Side-chain replacements in a minibinder against a fungal cupin

The starting design was a 66-residue minibinder with three helices, two of which lay against the target, a cupin type-2 domain-containing protein from Teratosphaeriaceae. All structures and outcomes here were computed, not measured, with each rank reflecting how a structure prediction model rated the interface.

Target sequence: MGNLMSATRRGSSASKSKGPEAVCLSQSDIKALPKEGYNDRDHGRVSWKTLFSSDRTPTSALTAGIATAPPRREGQPTSFGGHLALHRHAHAEIYFVIKGEGIVNVEMMEHRVQAGSVVFIPGNASHAVRNESLTEELVWHYCFAADSFKDIKYRFAND

Starting binder: MAEKLSSSEYSTIEIEFMIILYRRSGGNEEMKDKIFEAMRKYSKKLRAGKITPEEMLEKMKEDLFN

Modelled complex:
Amino acid sequence: MGNLMSATRRGSSASKSKGPEAVCLSQSDIKALPKEGYNDRDHGRVSWKTLFSSDRTPTSALTAGIATAPPRREGQPTSFGGHLALHRHAHAEIYFVIKGEGIVNVEMMEHRVQAGSVVFIPGNASHAVRNESLTEELVWHYCFAADSFKDIKYRFAND
Amino acid sequence: MAEKLSSSEYSTIEIEFMIILYRRSGGNEEMKDKIFEAMRKYSKKLRAGKITPEEMLEKMKEDLFN
């Protein structure tokens, strides 16, 4: 018995009754995830992919994803790029900007952001995002202090 | 009726109104929730072109400060 330090991980083949597990998503895993967005254009021209949410992944405590606000569409001269309309929810949130430049409004403050910027959004604080670029996407990770996305009740100012 | 704007432009106007009204309140933290709820009363009318931005701002001032 010379190898007592060898560990074999069986993985998480058990059903959804197991507790939370470590999850690692590769770039190709994320690429294969479904793209989500709003049907109501007044909520914004933004898409996202849900990375962790307890109703879809074996995770808890945090809900996270990656969002994209596109640049201005060719042939639509009267609008700026994509946006997420003014809203609030009870759960606090962090944005980690990974690509592009844009504006994040939190309550009465306008914050100019770029790749590398991090924004903490307190619970119930109204906030919005807009991409003012004509050419580049604005991309950010978001993370909620919540088990799942379905636990987060969005209240838009324009509902 | 004012010329209809994009959703992004309406969102910008709505944020500007929140800032204007908050400043008018003297930075009153209790007004943040009231301003958000007043926005919800008028935003659909604004976006439908039934009121102008100027009319909306005046109506919100009346609701919040009168």

On the binder's first helix, Ser7, Ser8 and Ser11 gathered around target His83, while Ile15, Met18, Ile19 and Tyr22 covered target Leu86, Asn105 and Met108. On the second, Phe36 sat among target His87, Arg88, Ser126, Arg155 and Ala157. Salt bridges ran from binder Lys32 to Glu107, Asp33 to Arg88, Glu37 to Arg88 and Arg155, and Arg47 to Asp42. This design was the initial lead, and each mutant was made from, and compared with, the current lead.

Changing serine 7 to proline and arginine 47 to lysine gave a mutant that ranked lower. Pro7 still touched target His83 but lacked serine's hydrogen bonds to that residue and the Arg41 backbone. Lys47 kept the salt bridge to target Asp42 and hydrogen-bonded to the Asn158 backbone. The lost bonds at position 7 may have mattered, but neither replacement was tested alone.

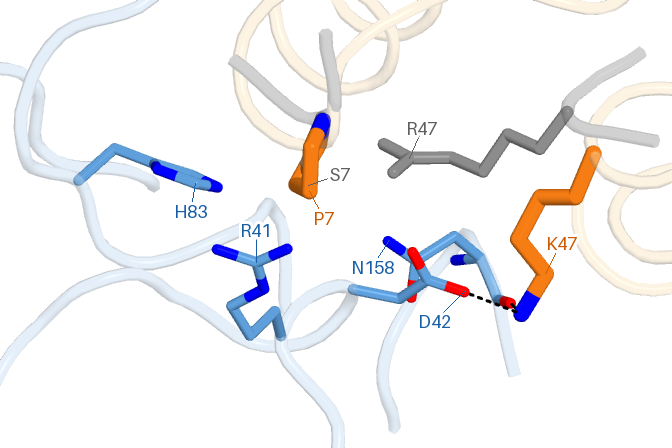
Serine 7 to proline and arginine 47 to lysine near target Arg41, Asp42, His83 and Asn158, with old side chains gray, new ones orange and target residues blue. Here and below, any dashes link polar atoms that lie close in one sampled model; the text follows the consensus of the predictions, so the two can differ.

Phenylalanine 36 to tryptophan, on the second helix, also ranked lower. The larger ring reached target Leu86 and Phe156 but left Arg155. Binder Glu37 lost its salt bridge to Arg155 and Met39 its contact with Ala157, suggesting that the extra bulk disturbed the neighbors.

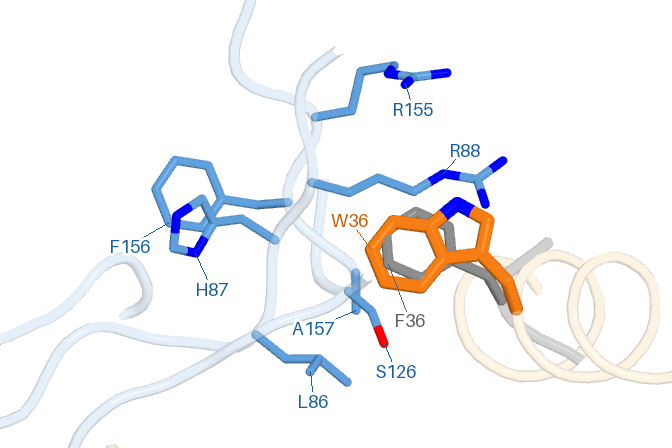
Phenylalanine 36 to tryptophan among target Leu86, His87, Arg88, Ser126 and Arg155 to Ala157.

A mutant combining serine 8 to threonine, lysine 32 to tryptophan, glutamate 37 to arginine and methionine 39 to proline ranked far lower. The model could not place it reliably. It removed salt-bridging side chains, put a positive charge near target Arg88 and Arg155, and set a proline inside a helix, any of which could have hurt.

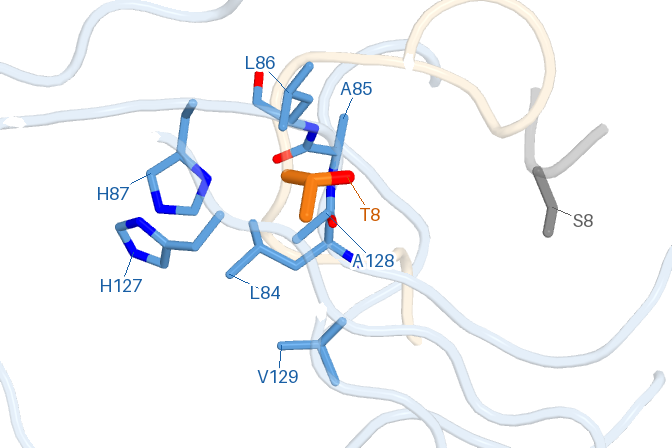
Serine 8 to threonine, overlaid on the earlier design's pose, with target Leu84 to His87 and His127 to Val129.

With serine 8 to glutamate and serine 11 to tyrosine, the design ranked higher and became the current lead. Both serines had contacted only target His83. Glu8 extended to Thr78 and Phe80 as well, while Tyr11 gave up serine's hydrogen bond and spread across Phe80, His83, Ala85 and Ala128 to Arg130. The longer side chains probably filled surface that the serines had left open.

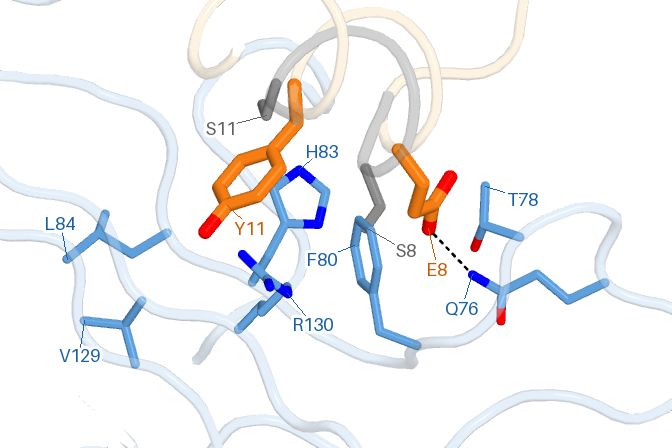
Serine 8 to glutamate and serine 11 to tyrosine beside target Thr78, Phe80, His83, Val129 and Arg130.

Glutamate 8 to isoleucine dropped the design far down the ranking. Ile8 touched target Ser79 and His83 but missed Thr78 and Phe80, and binder Tyr11 also lost Phe80. A short, branched hydrophobic side chain apparently could not match glutamate's flexible reach along this loop.

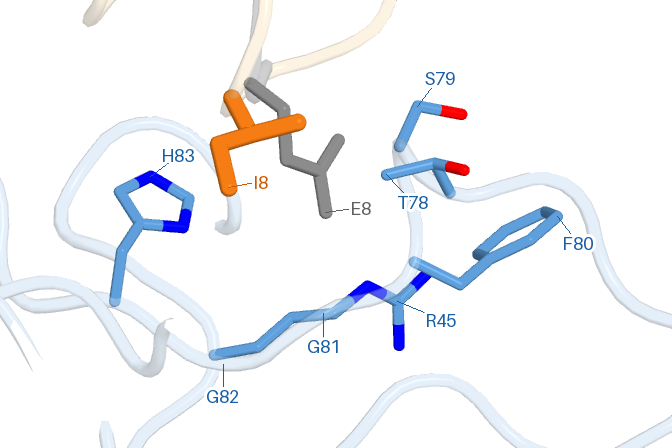
Glutamate 8 to isoleucine beside target Thr78 to His83.

Arginine 40 to aspartate ranked lower. Binder Arg40 had hydrogen-bonded to the backbone of target Phe156. Asp40 lost that bond, although it kept Ala157, made a backbone hydrogen bond with it and formed a salt bridge to Arg155. The long side chain's grip on the target backbone seemed to be worth more than matching the nearby charge.

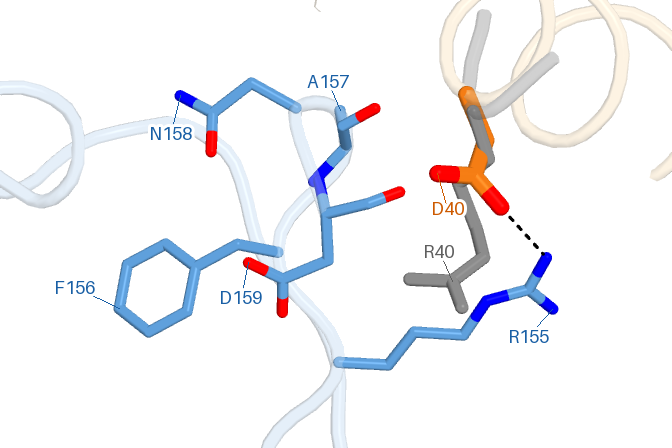
Arginine 40 to aspartate beside target Arg155 to Asp159.

On its own, methionine 39 to proline ranked below the current lead. Methionine had rested against target Ala157, which proline only grazed. Binder Lys32, Arg40 and Arg47 each lost some packing too, as might be expected if proline, which has no backbone NH, distorted the second helix.

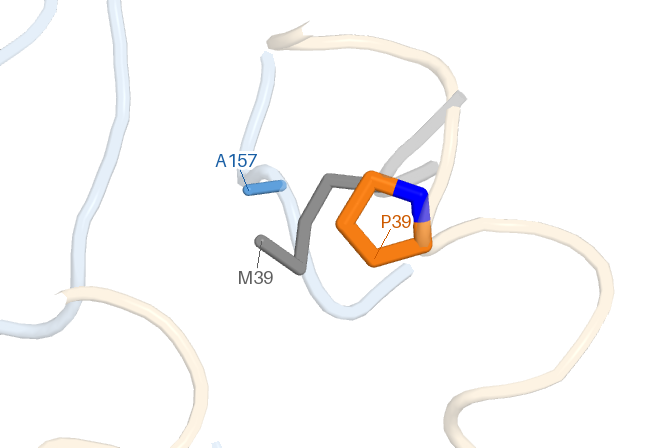
Methionine 39 to proline next to target Ala157.

Arginine 47 to lysine with lysine 59 to leucine left the rank about level, and the lead was kept. Lys47 preserved arginine's contacts with target Asp42 and Asn158, including the salt bridge, and added a hydrogen bond to the Asn158 backbone. Position 59, on the third helix, had no lasting target contact in either form. Lysine therefore looked a fair substitute at 47.

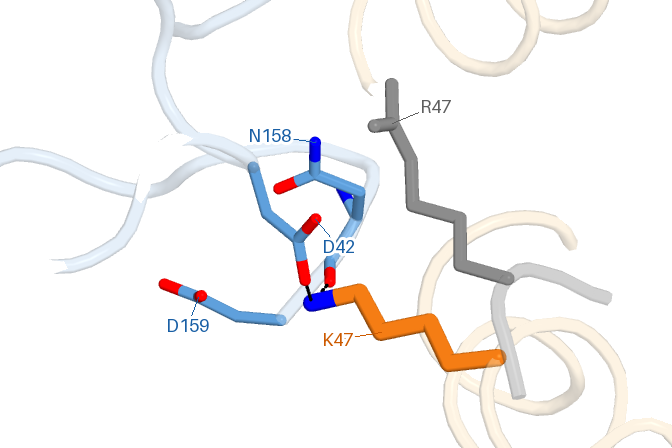
Arginine 47 to lysine with target Asp42, Asn158 and Asp159.

Phenylalanine 36 to methionine ranked far lower. The ring had fitted among target Leu86, His87, Arg88, Ser126 and Ala157, and without it the model found no dependable binding position. Taken with the tryptophan result, this suggested that the site needed phenylalanine's size and flat shape as well as its hydrophobicity.

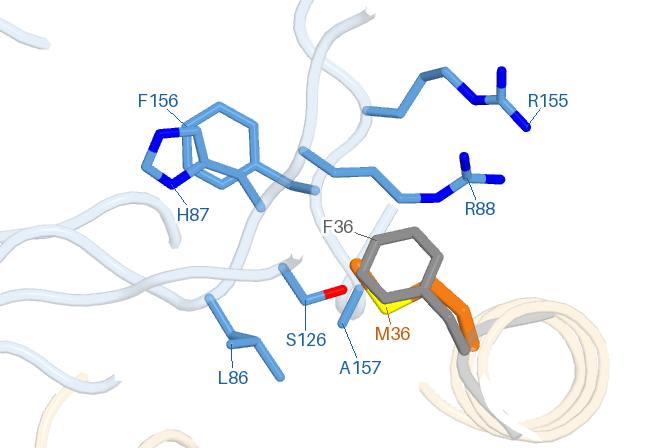
Phenylalanine 36 to methionine among target Leu86 to Arg88, Ser126 and Arg155 to Ala157.

Replacing arginine 47 with histidine lowered the rank. His47 still touched target Asn158, but the contact and salt bridge with Asp42 disappeared. Histidine is shorter and mostly uncharged, which plausibly explains why it could not stand in as lysine had.

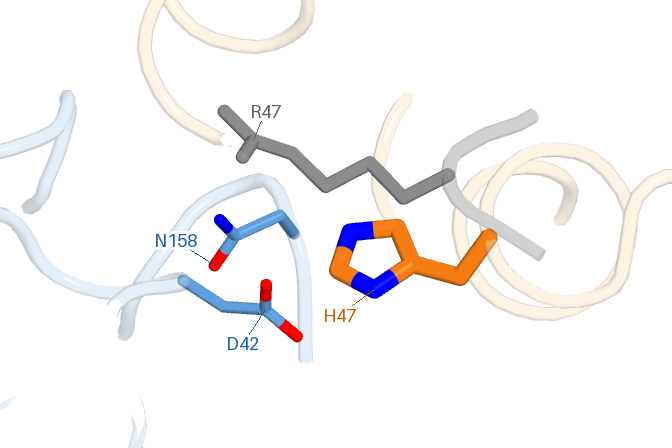
Arginine 47 to histidine with target Asp42 and Asn158.

Together, glutamate 9 to histidine, lysine 32 to histidine, serine 43 to tyrosine and lysine 44 to tyrosine ranked far lower. The predicted placement was too uncertain to read contacts from. Binder Lys32 had paired with target Glu107 and Ser43 had lain against Asn158, whereas Glu9 and Lys44 were peripheral. A lost charge pair or crowding by tyrosine were both possible causes.

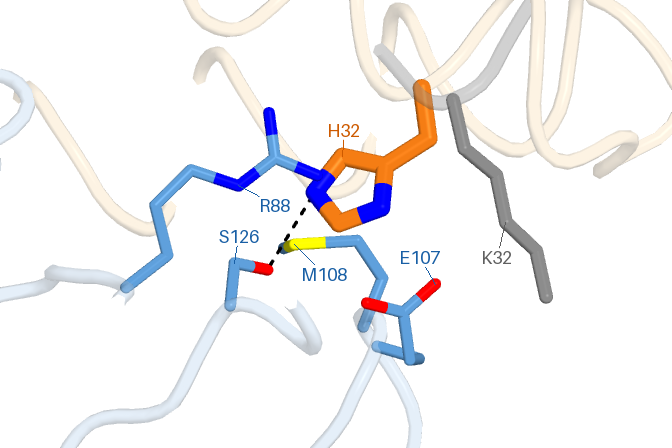
Lysine 32 to histidine near target Arg88, Glu107, Met108 and Ser126.

The pairing of aspartate 33 to tyrosine and phenylalanine 36 to threonine likewise ranked far lower, with no trustworthy model of the complex. It took away both the acid facing target Arg88 and the ring beside it. Losing the ring might have been enough, given the methionine mutant, but the effects were not separated.

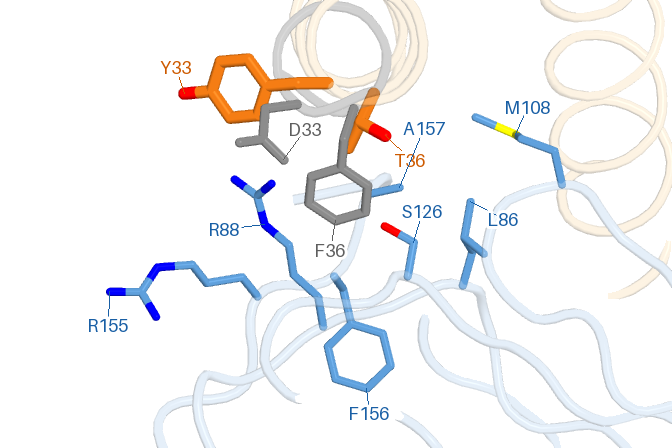
Aspartate 33 to tyrosine and phenylalanine 36 to threonine near target Leu86, Arg88, Ser126 and Arg155 to Ala157.

Serine 7 to proline, threonine 12 to asparagine, methionine 18 to glutamine and arginine 47 to lysine together ranked higher, and all were carried into the current lead. Gln18 kept methionine's contacts with target Leu86 and Met108, and its amide added hydrogen bonds to Ser126 and the Glu107 backbone. Pro7 traded serine's hydrogen bonds for contact with target Arg41, Asn12 stayed at the fringe near Phe80, and Lys47 again bonded to Asn158. Since the replacements at 7 and 47 had ranked lower in the starting design, Gln18 was a tempting explanation, but it was never isolated and the background had changed.

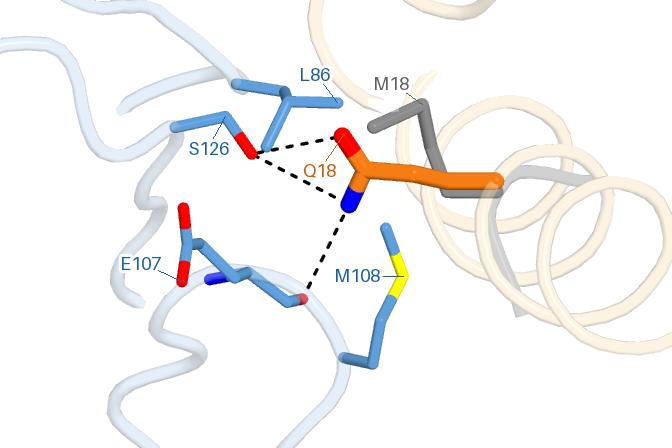
Methionine 18 to glutamine with target Leu86, Glu107, Met108 and Ser126.

Glutamate 14 to aspartate raised the rank again and was kept in the current lead. The shorter acid on the first helix held on to target Ala157 and exchanged Asn158 for Leu86. Binder Tyr11 gained contact with Leu84 and a hydrogen bond to Arg130, and Phe36 gained Leu86. With the charge unchanged, the benefit probably came from letting both aromatic residues settle more closely.

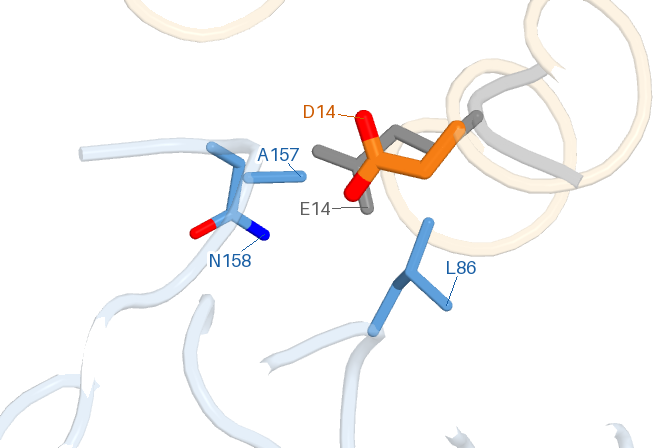
Glutamate 14 to aspartate with target Leu86, Ala157 and Asn158.

The mutant with glutamate 8 to tyrosine ranked far lower. Tyr8 retained target Phe80 but lost Thr78 and His83. Like isoleucine, it covered only part of glutamate's footprint, suggesting a preference here for a slender, flexible polar side chain.

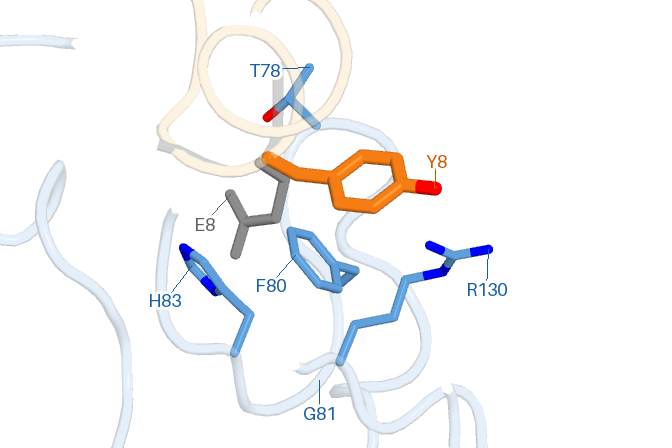
Glutamate 8 to tyrosine near target Thr78, Phe80, His83 and Arg130.

Tyrosine 11 to leucine fell far below the current lead. Leucine picked up target Leu86 but lost Phe80, Leu84, Val129 and the hydrogen bond to Arg130. Binder Glu8 also left Thr78 and His83, pairing with Arg72 instead. Tyrosine's ring and hydroxyl thus appeared both to fill their own site and to keep that neighbor in place.

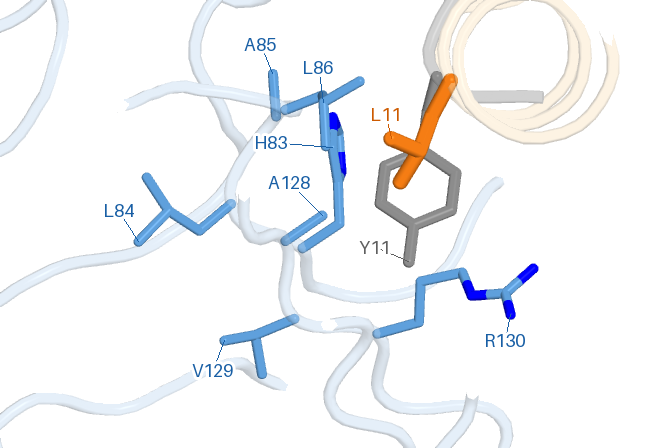
Tyrosine 11 to leucine among target His83 to Leu86 and Ala128 to Arg130.

Combining tyrosine 10 to glutamine, tyrosine 22 to isoleucine, lysine 32 to arginine and arginine 40 to tyrosine ranked far lower. Gln10 lost target Asp42, while Ile22 still met Met108. Arg32 touched Glu107 without forming lysine's salt bridge, and Tyr40 contacted Ala157 and Asp159 but lacked the hydrogen bond to Phe156. These losses may have added up, and no single replacement could be blamed.

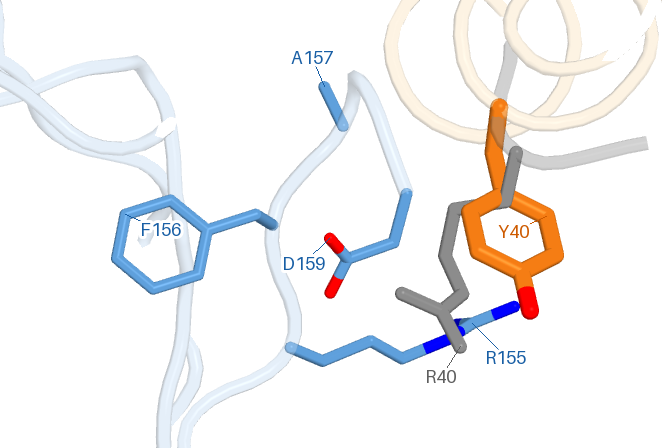
Arginine 40 to tyrosine with target Arg155, Phe156, Ala157 and Asp159.

The best design was therefore the lead that gained Asp14, which also carried Pro7, Glu8, Tyr11, Asn12, Gln18 and Lys47. It ranked far higher than the start, with a confidently predicted interface.

Final binder: MAEKLSPEEYYNIDIEFQIILYRRSGGNEEMKDKIFEAMRKYSKKLKAGKITPEEMLEKMKEDLFN

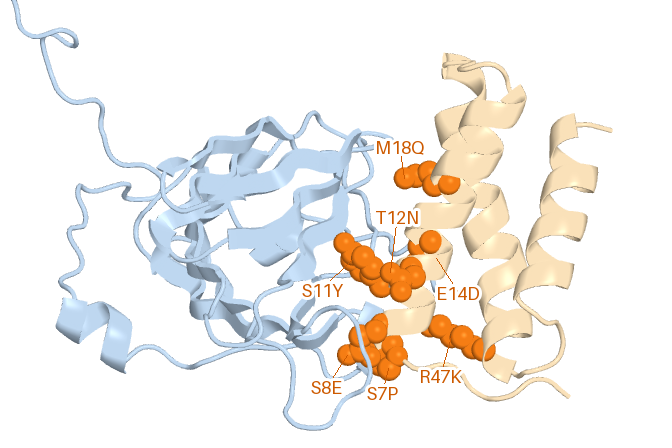
The whole final complex, with the target pale blue, the binder pale orange and side chains that differ from the start as orange spheres.

For this target, the predictions favor an aromatic anchor on each contacting helix: tyrosine at binder position 11, spanning target Phe80, His83 and Ala128 to Arg130, and phenylalanine at 36, between target Leu86 to Arg88 and Arg155 to Ala157. Around these they favor glutamate at 8, the shorter aspartate at 14, arginine at 40 to reach the target's Phe156 backbone, and lysine or arginine at 47 to pair with its Asp42. With less direct evidence, they support glutamine at 18 and keeping binder Lys32, Asp33 and Glu37 opposite target Glu107, Arg88 and Arg155. They argue against resizing the ring at 36, leucine at 11, branched hydrophobic or aromatic side chains at 8, proline at 39, and choosing a replacement for its charge alone when it costs a hydrogen bond to the target backbone.